A tryptophan sits in a loop at the edge of our site, beside a stretch of beta sheet that mixes aromatic and polar side chains. The target is a galectin from Sinocyclocheilus rhinocerous, and the binder is a nanobody.

Here is the target: MVCKSFTQSVPFNTPIQGGLQDGMSITVCGRVWPNADALEVNLQYGSDVILHFNPRYEGGSGFVVHNTNQKGVWGEEEREYKTPVPRGQAFALQILVTQESYKVTDTYKHRMPFSWVDHIYVFGKVELNLVAFQYLAVRNIY

And here is the starting nanobody: QVQLQESGGGLVQPGGSLRLSCAASGTTFIILHAGWYRQAPGKERELVASISAGGYKYYAESVEGRFTISRDNVKNTLYLQMNSLKPEDTAMYYCRDFLTDSWGQGTQVTVSS

Every structure and outcome here is computed, and none comes from an experiment. Numbering runs sequentially along each chain, without an antibody scheme. Mutations are always in the binder, and each variant is compared with its parent, the best design so far.

At the outset, the binder's CDR1 loop meets target Gln44, Ser47 and Tyr121. CDR2 lies against target Glu40, Phe123 and that tryptophan, Trp74, while CDR3 reaches target Pro11, Asn13 and His119.

We begin with serine 50 to asparagine and alanine 53 to leucine. The serine grazes target Pro11 and Phe123, and the alanine rests on Trp74. The pair is predicted to make the binder less potent than its parent. No reliable pose emerges, so crowding by the larger side chains is only a guess.

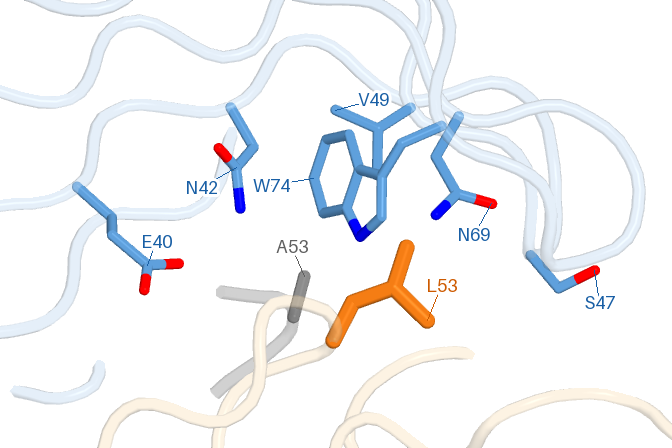
Alanine 53 to leucine near target Trp74, with the old side chain gray, the new one orange and target residues blue. In every panel, a dashed line is a polar contact in that particular model; a bond that most other predictions lack is treated as absent in the text.

Now take serine 50 to leucine with serine 52 to valine. Ser50 skims target Pro11, while Ser52 hydrogen-bonds to target Glu40 and lies against Phe123. This yields a binder expected to grip far less firmly. Its placement is uncertain, but valine has no hydroxyl to offer the glutamate, which may contribute.

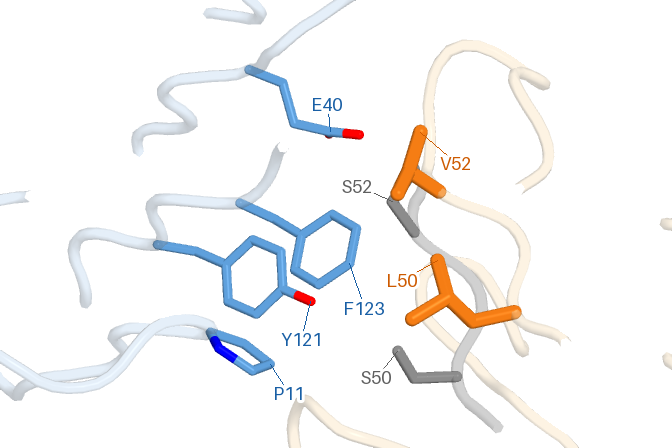
Serine 52 to valine and serine 50 to leucine, by target Pro11, Glu40 and Phe123.

The next variant combines histidine 33 to tyrosine, serine 50 to phenylalanine, serine 52 to aspartate and tyrosine 56 to lysine. His33, Ser52 and Tyr56 hydrogen-bond to target Gln44, Glu40 and Arg56, respectively. With these mutations, the modelled complex is far less stable and has no dependable geometry. Repulsion is plausible, with aspartate near Glu40 and lysine near Arg56.

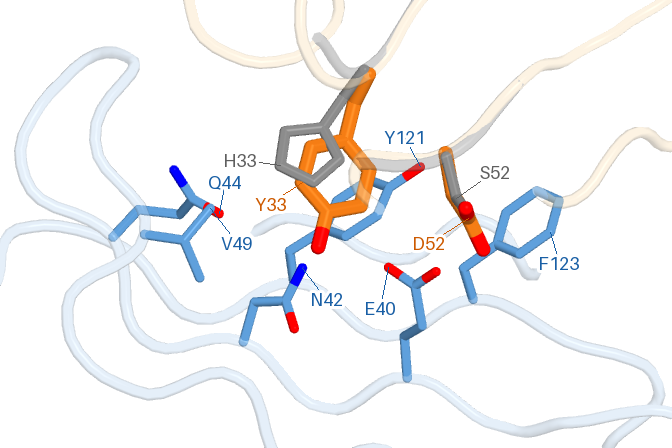
Histidine 33 to tyrosine and serine 52 to aspartate, overlaid on the parent's pose near target Gln44 and Glu40.

Consider phenylalanine 29 to tyrosine with leucine 99 to isoleucine. Phe29 brushes target Ser47, and Leu99 sits against target Gln44, Gly46 and His119. The prediction is that these favor complex formation, so both carry forward. Tyr29 settles against target Gly46 and Ser47. Ile99 keeps the leucine's partners, adds Tyr121, and makes backbone hydrogen bonds to Asn13 and His119. Its branching may position the backbone better, though either mutation could be responsible.

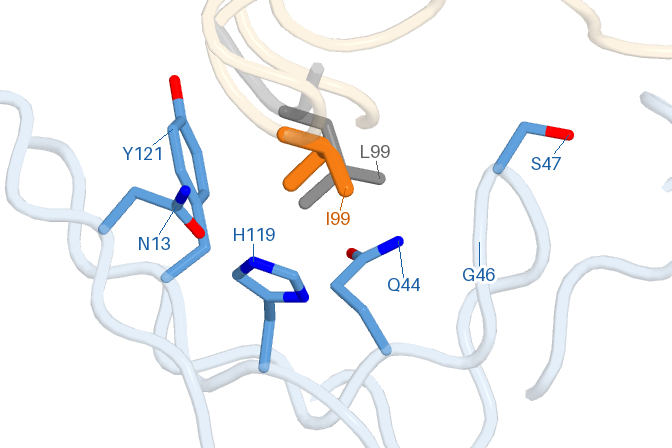
Leucine 99 to isoleucine among target Asn13, His119 and Tyr121.

On this parent we have isoleucine 30 to valine, glycine 54 to tyrosine, glycine 55 to asparagine and tyrosine 56 to serine. Ile30 and Gly54 make backbone hydrogen bonds to target Ser47 and Glu40, respectively. Gly55 grazes Glu40, and Tyr56 contacts target Ala38, Glu40, Arg56 and Phe123. Predicted affinity falls steeply, and the binder cannot be placed with confidence. Losing the ring at 56, or the glycines' flexibility, could unsettle CDR2.

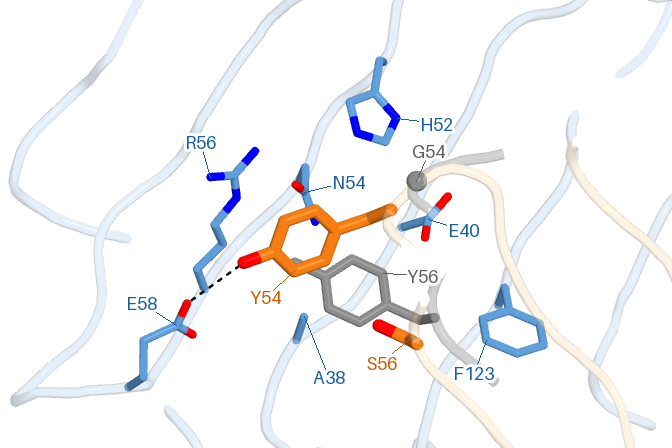
Glycine 54 to tyrosine and tyrosine 56 to serine, near target Ala38, Glu40 and Arg56.

Next is tyrosine 58 to leucine, at a position that only just reaches target Phe123. The mutation is predicted to render the binder far more potent, and it joins the parent. Leu58 nestles against target Phe123, Gly124 and Lys125. Elsewhere, binder His33 gains packing against Gln44 and Ser50 against Pro11, while Ile99 loses Tyr121. The smaller, nonpolar side chain probably fits this patch better than the rigid ring.

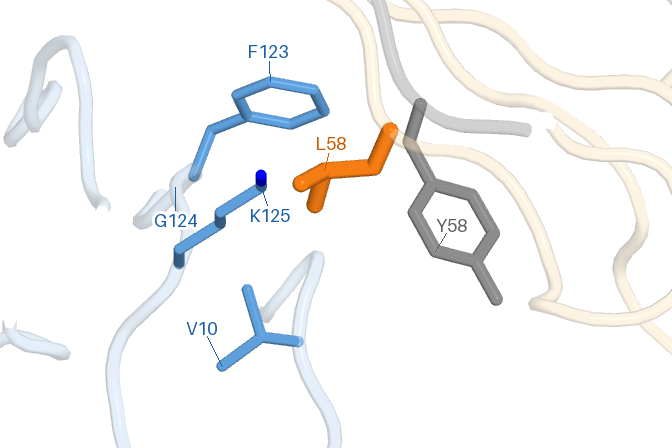
Tyrosine 58 to leucine beside target Phe123, Gly124 and Lys125.

What about serine 50 to tyrosine with serine 52 to aspartate? Ser50 now rests on target Pro11, and Ser52 still bonds to Glu40. The resulting binder is computed to hold on far less firmly. With no trustworthy pose, we can only suspect excess bulk at 50 and like charges meeting at 52.

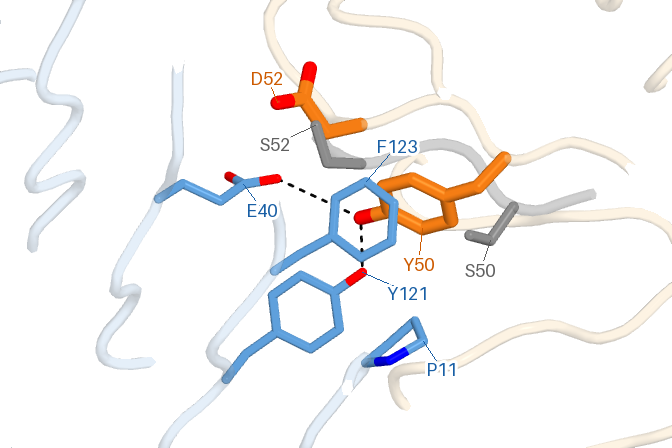
Serine 50 to tyrosine and serine 52 to aspartate, with target Pro11 and Glu40.

Another variant brings alanine 53 to methionine, glycine 54 to lysine, lysine 57 to glycine and leucine 58 to tryptophan. Ala53 touches target Trp74, Gly54 bonds to Glu40, and Lys57 skims Phe123, where Leu58 is seated. Assuming the binder acquires all four, the complex is expected to be far less stable. The pose is unresolved, but three larger side chains may overfill the space under CDR2.

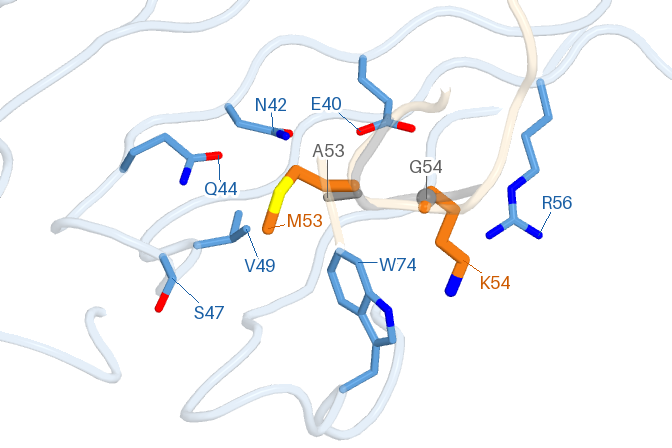
Glycine 54 to lysine and alanine 53 to methionine, near target Glu40 and Trp74.

Then comes serine 50 to phenylalanine alone, replacing the side chain against target Pro11. In the model, this strongly disfavors complex formation. No convincing pose is found, and here one mutation is accountable. The likely reading is that position 50 has no room for a ring.

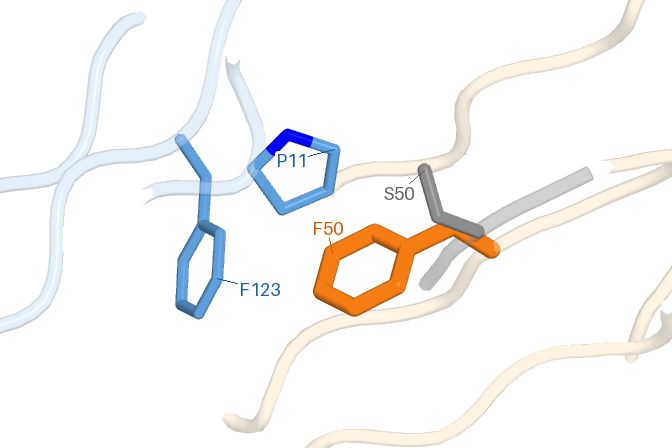
Serine 50 to phenylalanine beside target Pro11 and Phe123.

Now combine isoleucine 31 to leucine, histidine 33 to leucine, isoleucine 51 to valine and glycine 54 to alanine. Ile31 has no lasting contact, and His33 bonds to target Gln44 and leans on Tyr121. Ile51 brushes Tyr121 and Phe123, and Gly54 bonds to Glu40. Affinity is predicted to increase, and all four are kept. Leu33 gives up the hydrogen bond but spans target Tyr121 and Phe123, while binder Phe98 leaves Tyr121. Ala54 retains the backbone bond, and Leu31 and Val51 touch little or nothing. Nonpolar packing across both rings may explain the gain, though no mutation is isolated.

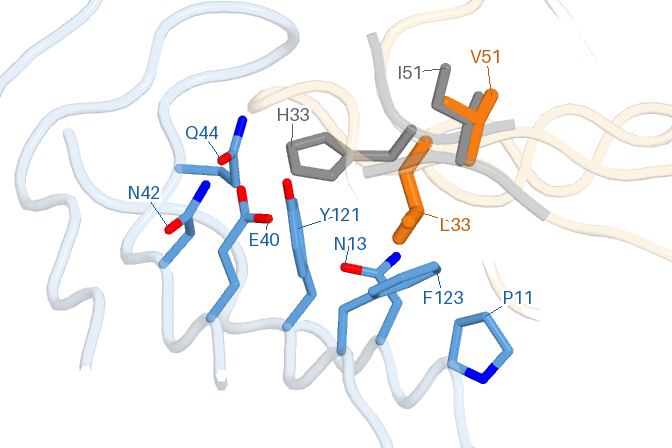
Histidine 33 to leucine and isoleucine 51 to valine, by target Gln44, Tyr121 and Phe123.

We move to tyrosine 29 to phenylalanine, leucine 33 to asparagine, valine 51 to isoleucine and isoleucine 99 to leucine. Tyr29 and Val51 make only glancing contacts, Leu33 covers the two target rings, and Ile99 meets Gly46 and Tyr121. Together these are expected to leave the binder less potent. Phe29 rests on target Ser47 and Ile51 stays marginal, but Asn33 loses Phe123, and Leu99 trades Tyr121 for His119. Thinner coverage of the rings may be the cost.

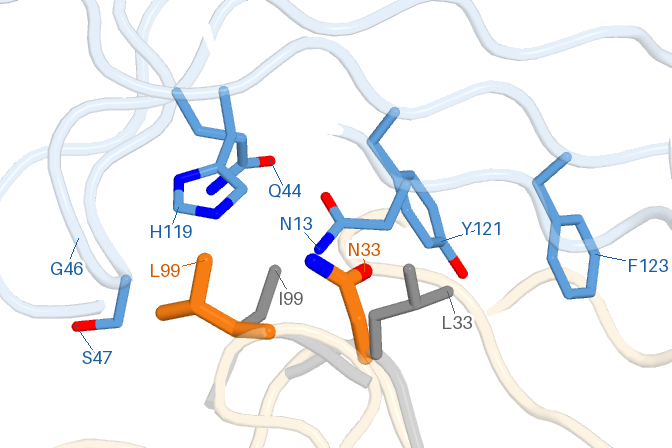
Isoleucine 99 to leucine and leucine 33 to asparagine, with target His119, Tyr121 and Phe123.

Take leucine 33 to tyrosine, serine 50 to glycine, serine 52 to alanine and lysine 57 to histidine. All four parent residues touch target Phe123, the lysine only faintly. The predicted grip is far weaker. Tyr33 hydrogen-bonds to target Asn42 and Gln44, and binder Phe98 regains Tyr121. However, Gly50 loses Pro11, Ala52 touches Glu40 without bonding, and His57 has no steady partner. The new bonds apparently cannot make up for what is lost.

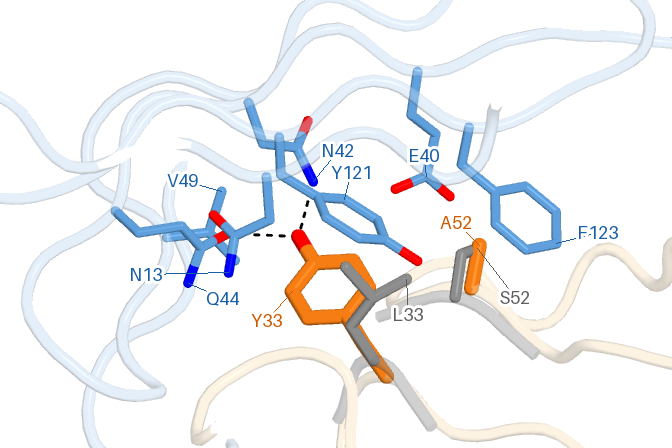
Leucine 33 to tyrosine and serine 52 to alanine, near target Glu40, Asn42 and Gln44.

Lysine 57 to arginine changes a residue that merely skims target Phe123. The complex is computed to be about as stable as before, so the parent keeps its lysine. Arginine makes the same faint contact, which may be why the swap matters little, although binder Tyr56 loses its hydrogen bond to target Arg56.

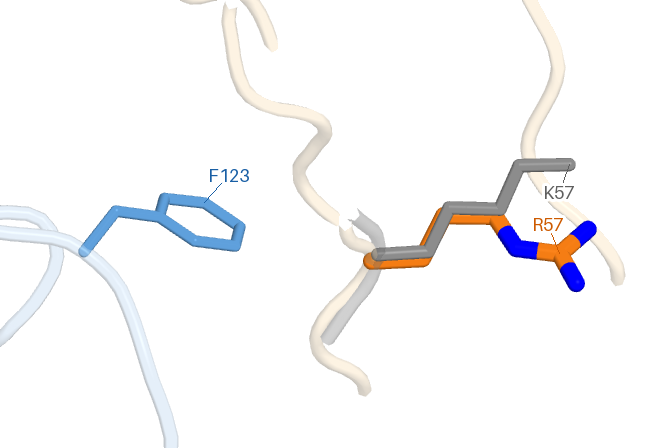
Lysine 57 to arginine beside target Phe123.

Here we have isoleucine 30 to leucine, leucine 32 to lysine, serine 50 to phenylalanine and serine 52 to aspartate. Ile30 brushes target Ser47, Leu32 lies against it, and the serines engage Pro11, Glu40 and Phe123. This set is predicted to disfavor complex formation heavily. There is no reliable pose to inspect, but the phenylalanine, already damaging alone, could suffice.

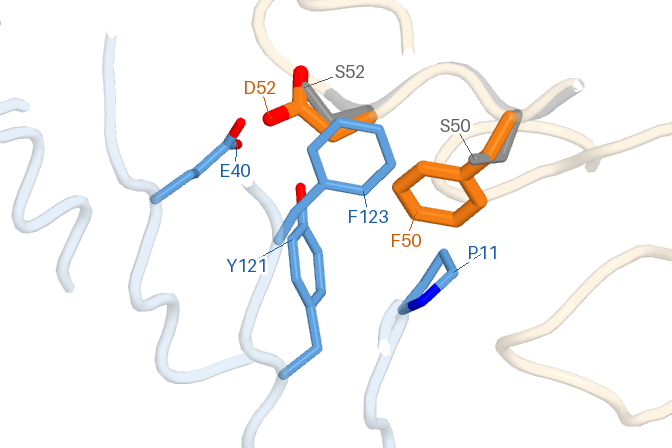
Serine 52 to aspartate and serine 50 to phenylalanine, overlaid on the parent's pose by target Pro11, Glu40 and Phe123.

Now consider serine 50 to asparagine with serine 52 to aspartate. Both serines touch target Phe123, with Ser50 also on Pro11 and Ser52 bonded to Glu40. In that event, expected affinity drops sharply, and the binder's position is again uncertain. Being polar seems insufficient here, and size and charge probably matter too.

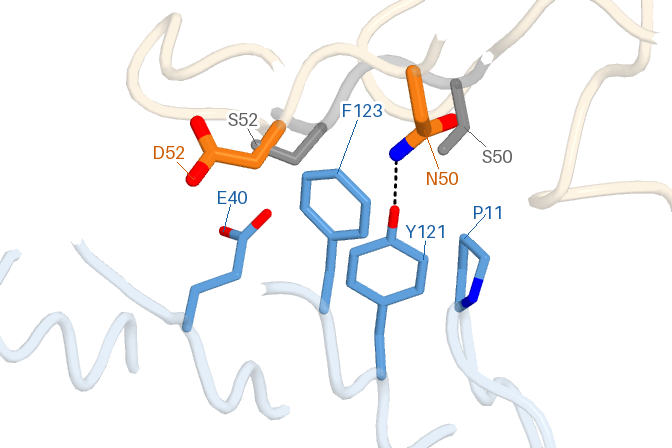
Serine 52 to aspartate and serine 50 to asparagine, near target Pro11, Glu40 and Phe123.

Serine 52 to arginine, on its own, replaces the residue that bonds to target Glu40 and lies on Phe123. It is predicted to render the binder far less potent, and no credible pose results. One might hope for a salt bridge to the glutamate, but arginine is probably too long for a space that suits serine.

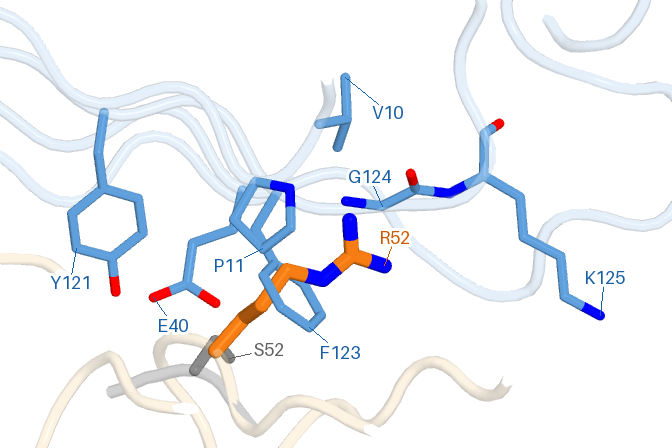
Serine 52 to arginine, overlaid on the parent's pose near target Glu40 and Phe123.

The best design overall therefore carries Tyr29, Leu31, Leu33, Val51, Ala54, Leu58 and Ile99. It is predicted to bind far better than the starting nanobody, with a confidently modelled interface.

Its sequence is: QVQLQESGGGLVQPGGSLRLSCAASGTTYILLLAGWYRQAPGKERELVASVSAAGYKLYAESVEGRFTISRDNVKNTLYLQMNSLKPEDTAMYYCRDFITDSWGQGTQVTVSS

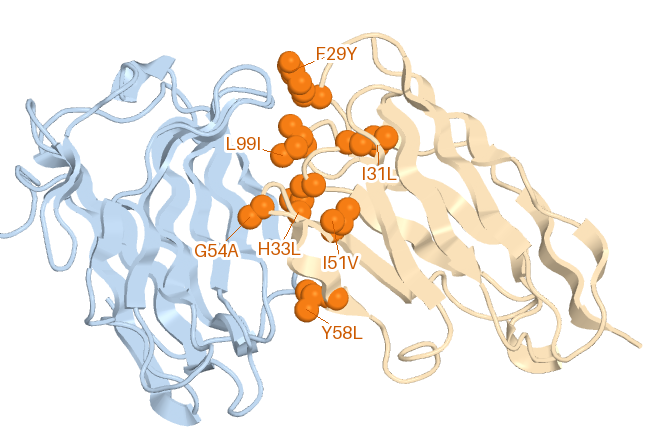
The final complex, with the target pale blue, the binder pale orange and side chains that differ from the start as orange spheres.

So what does this galectin want? The predictions favor aliphatic side chains around its exposed rings. The clearest case is leucine at binder position 58, against target Phe123, Gly124 and Lys125. Leucine at 33, across Tyr121 and Phe123, and isoleucine at 99, on Gly46 and Tyr121, are supported only in combination with other mutations.

Around these, the favored design keeps Leu32 on target Ser47, Ala53 on target Trp74 and Phe98 on target Pro11. Binder Tyr56 hydrogen-bonds to target Asn54 and Arg56, while backbone bonds link binder Ala54 to Glu40 and Phe98 to Asn13.

Above all, the predictions favor small serines at binder positions 50 and 52, one tucked against Pro11 and the other offering its hydroxyl to Glu40. Every variant that replaces either fares worse, so avoid bulk at 50, and avoid charge or loss of the hydroxyl at 52.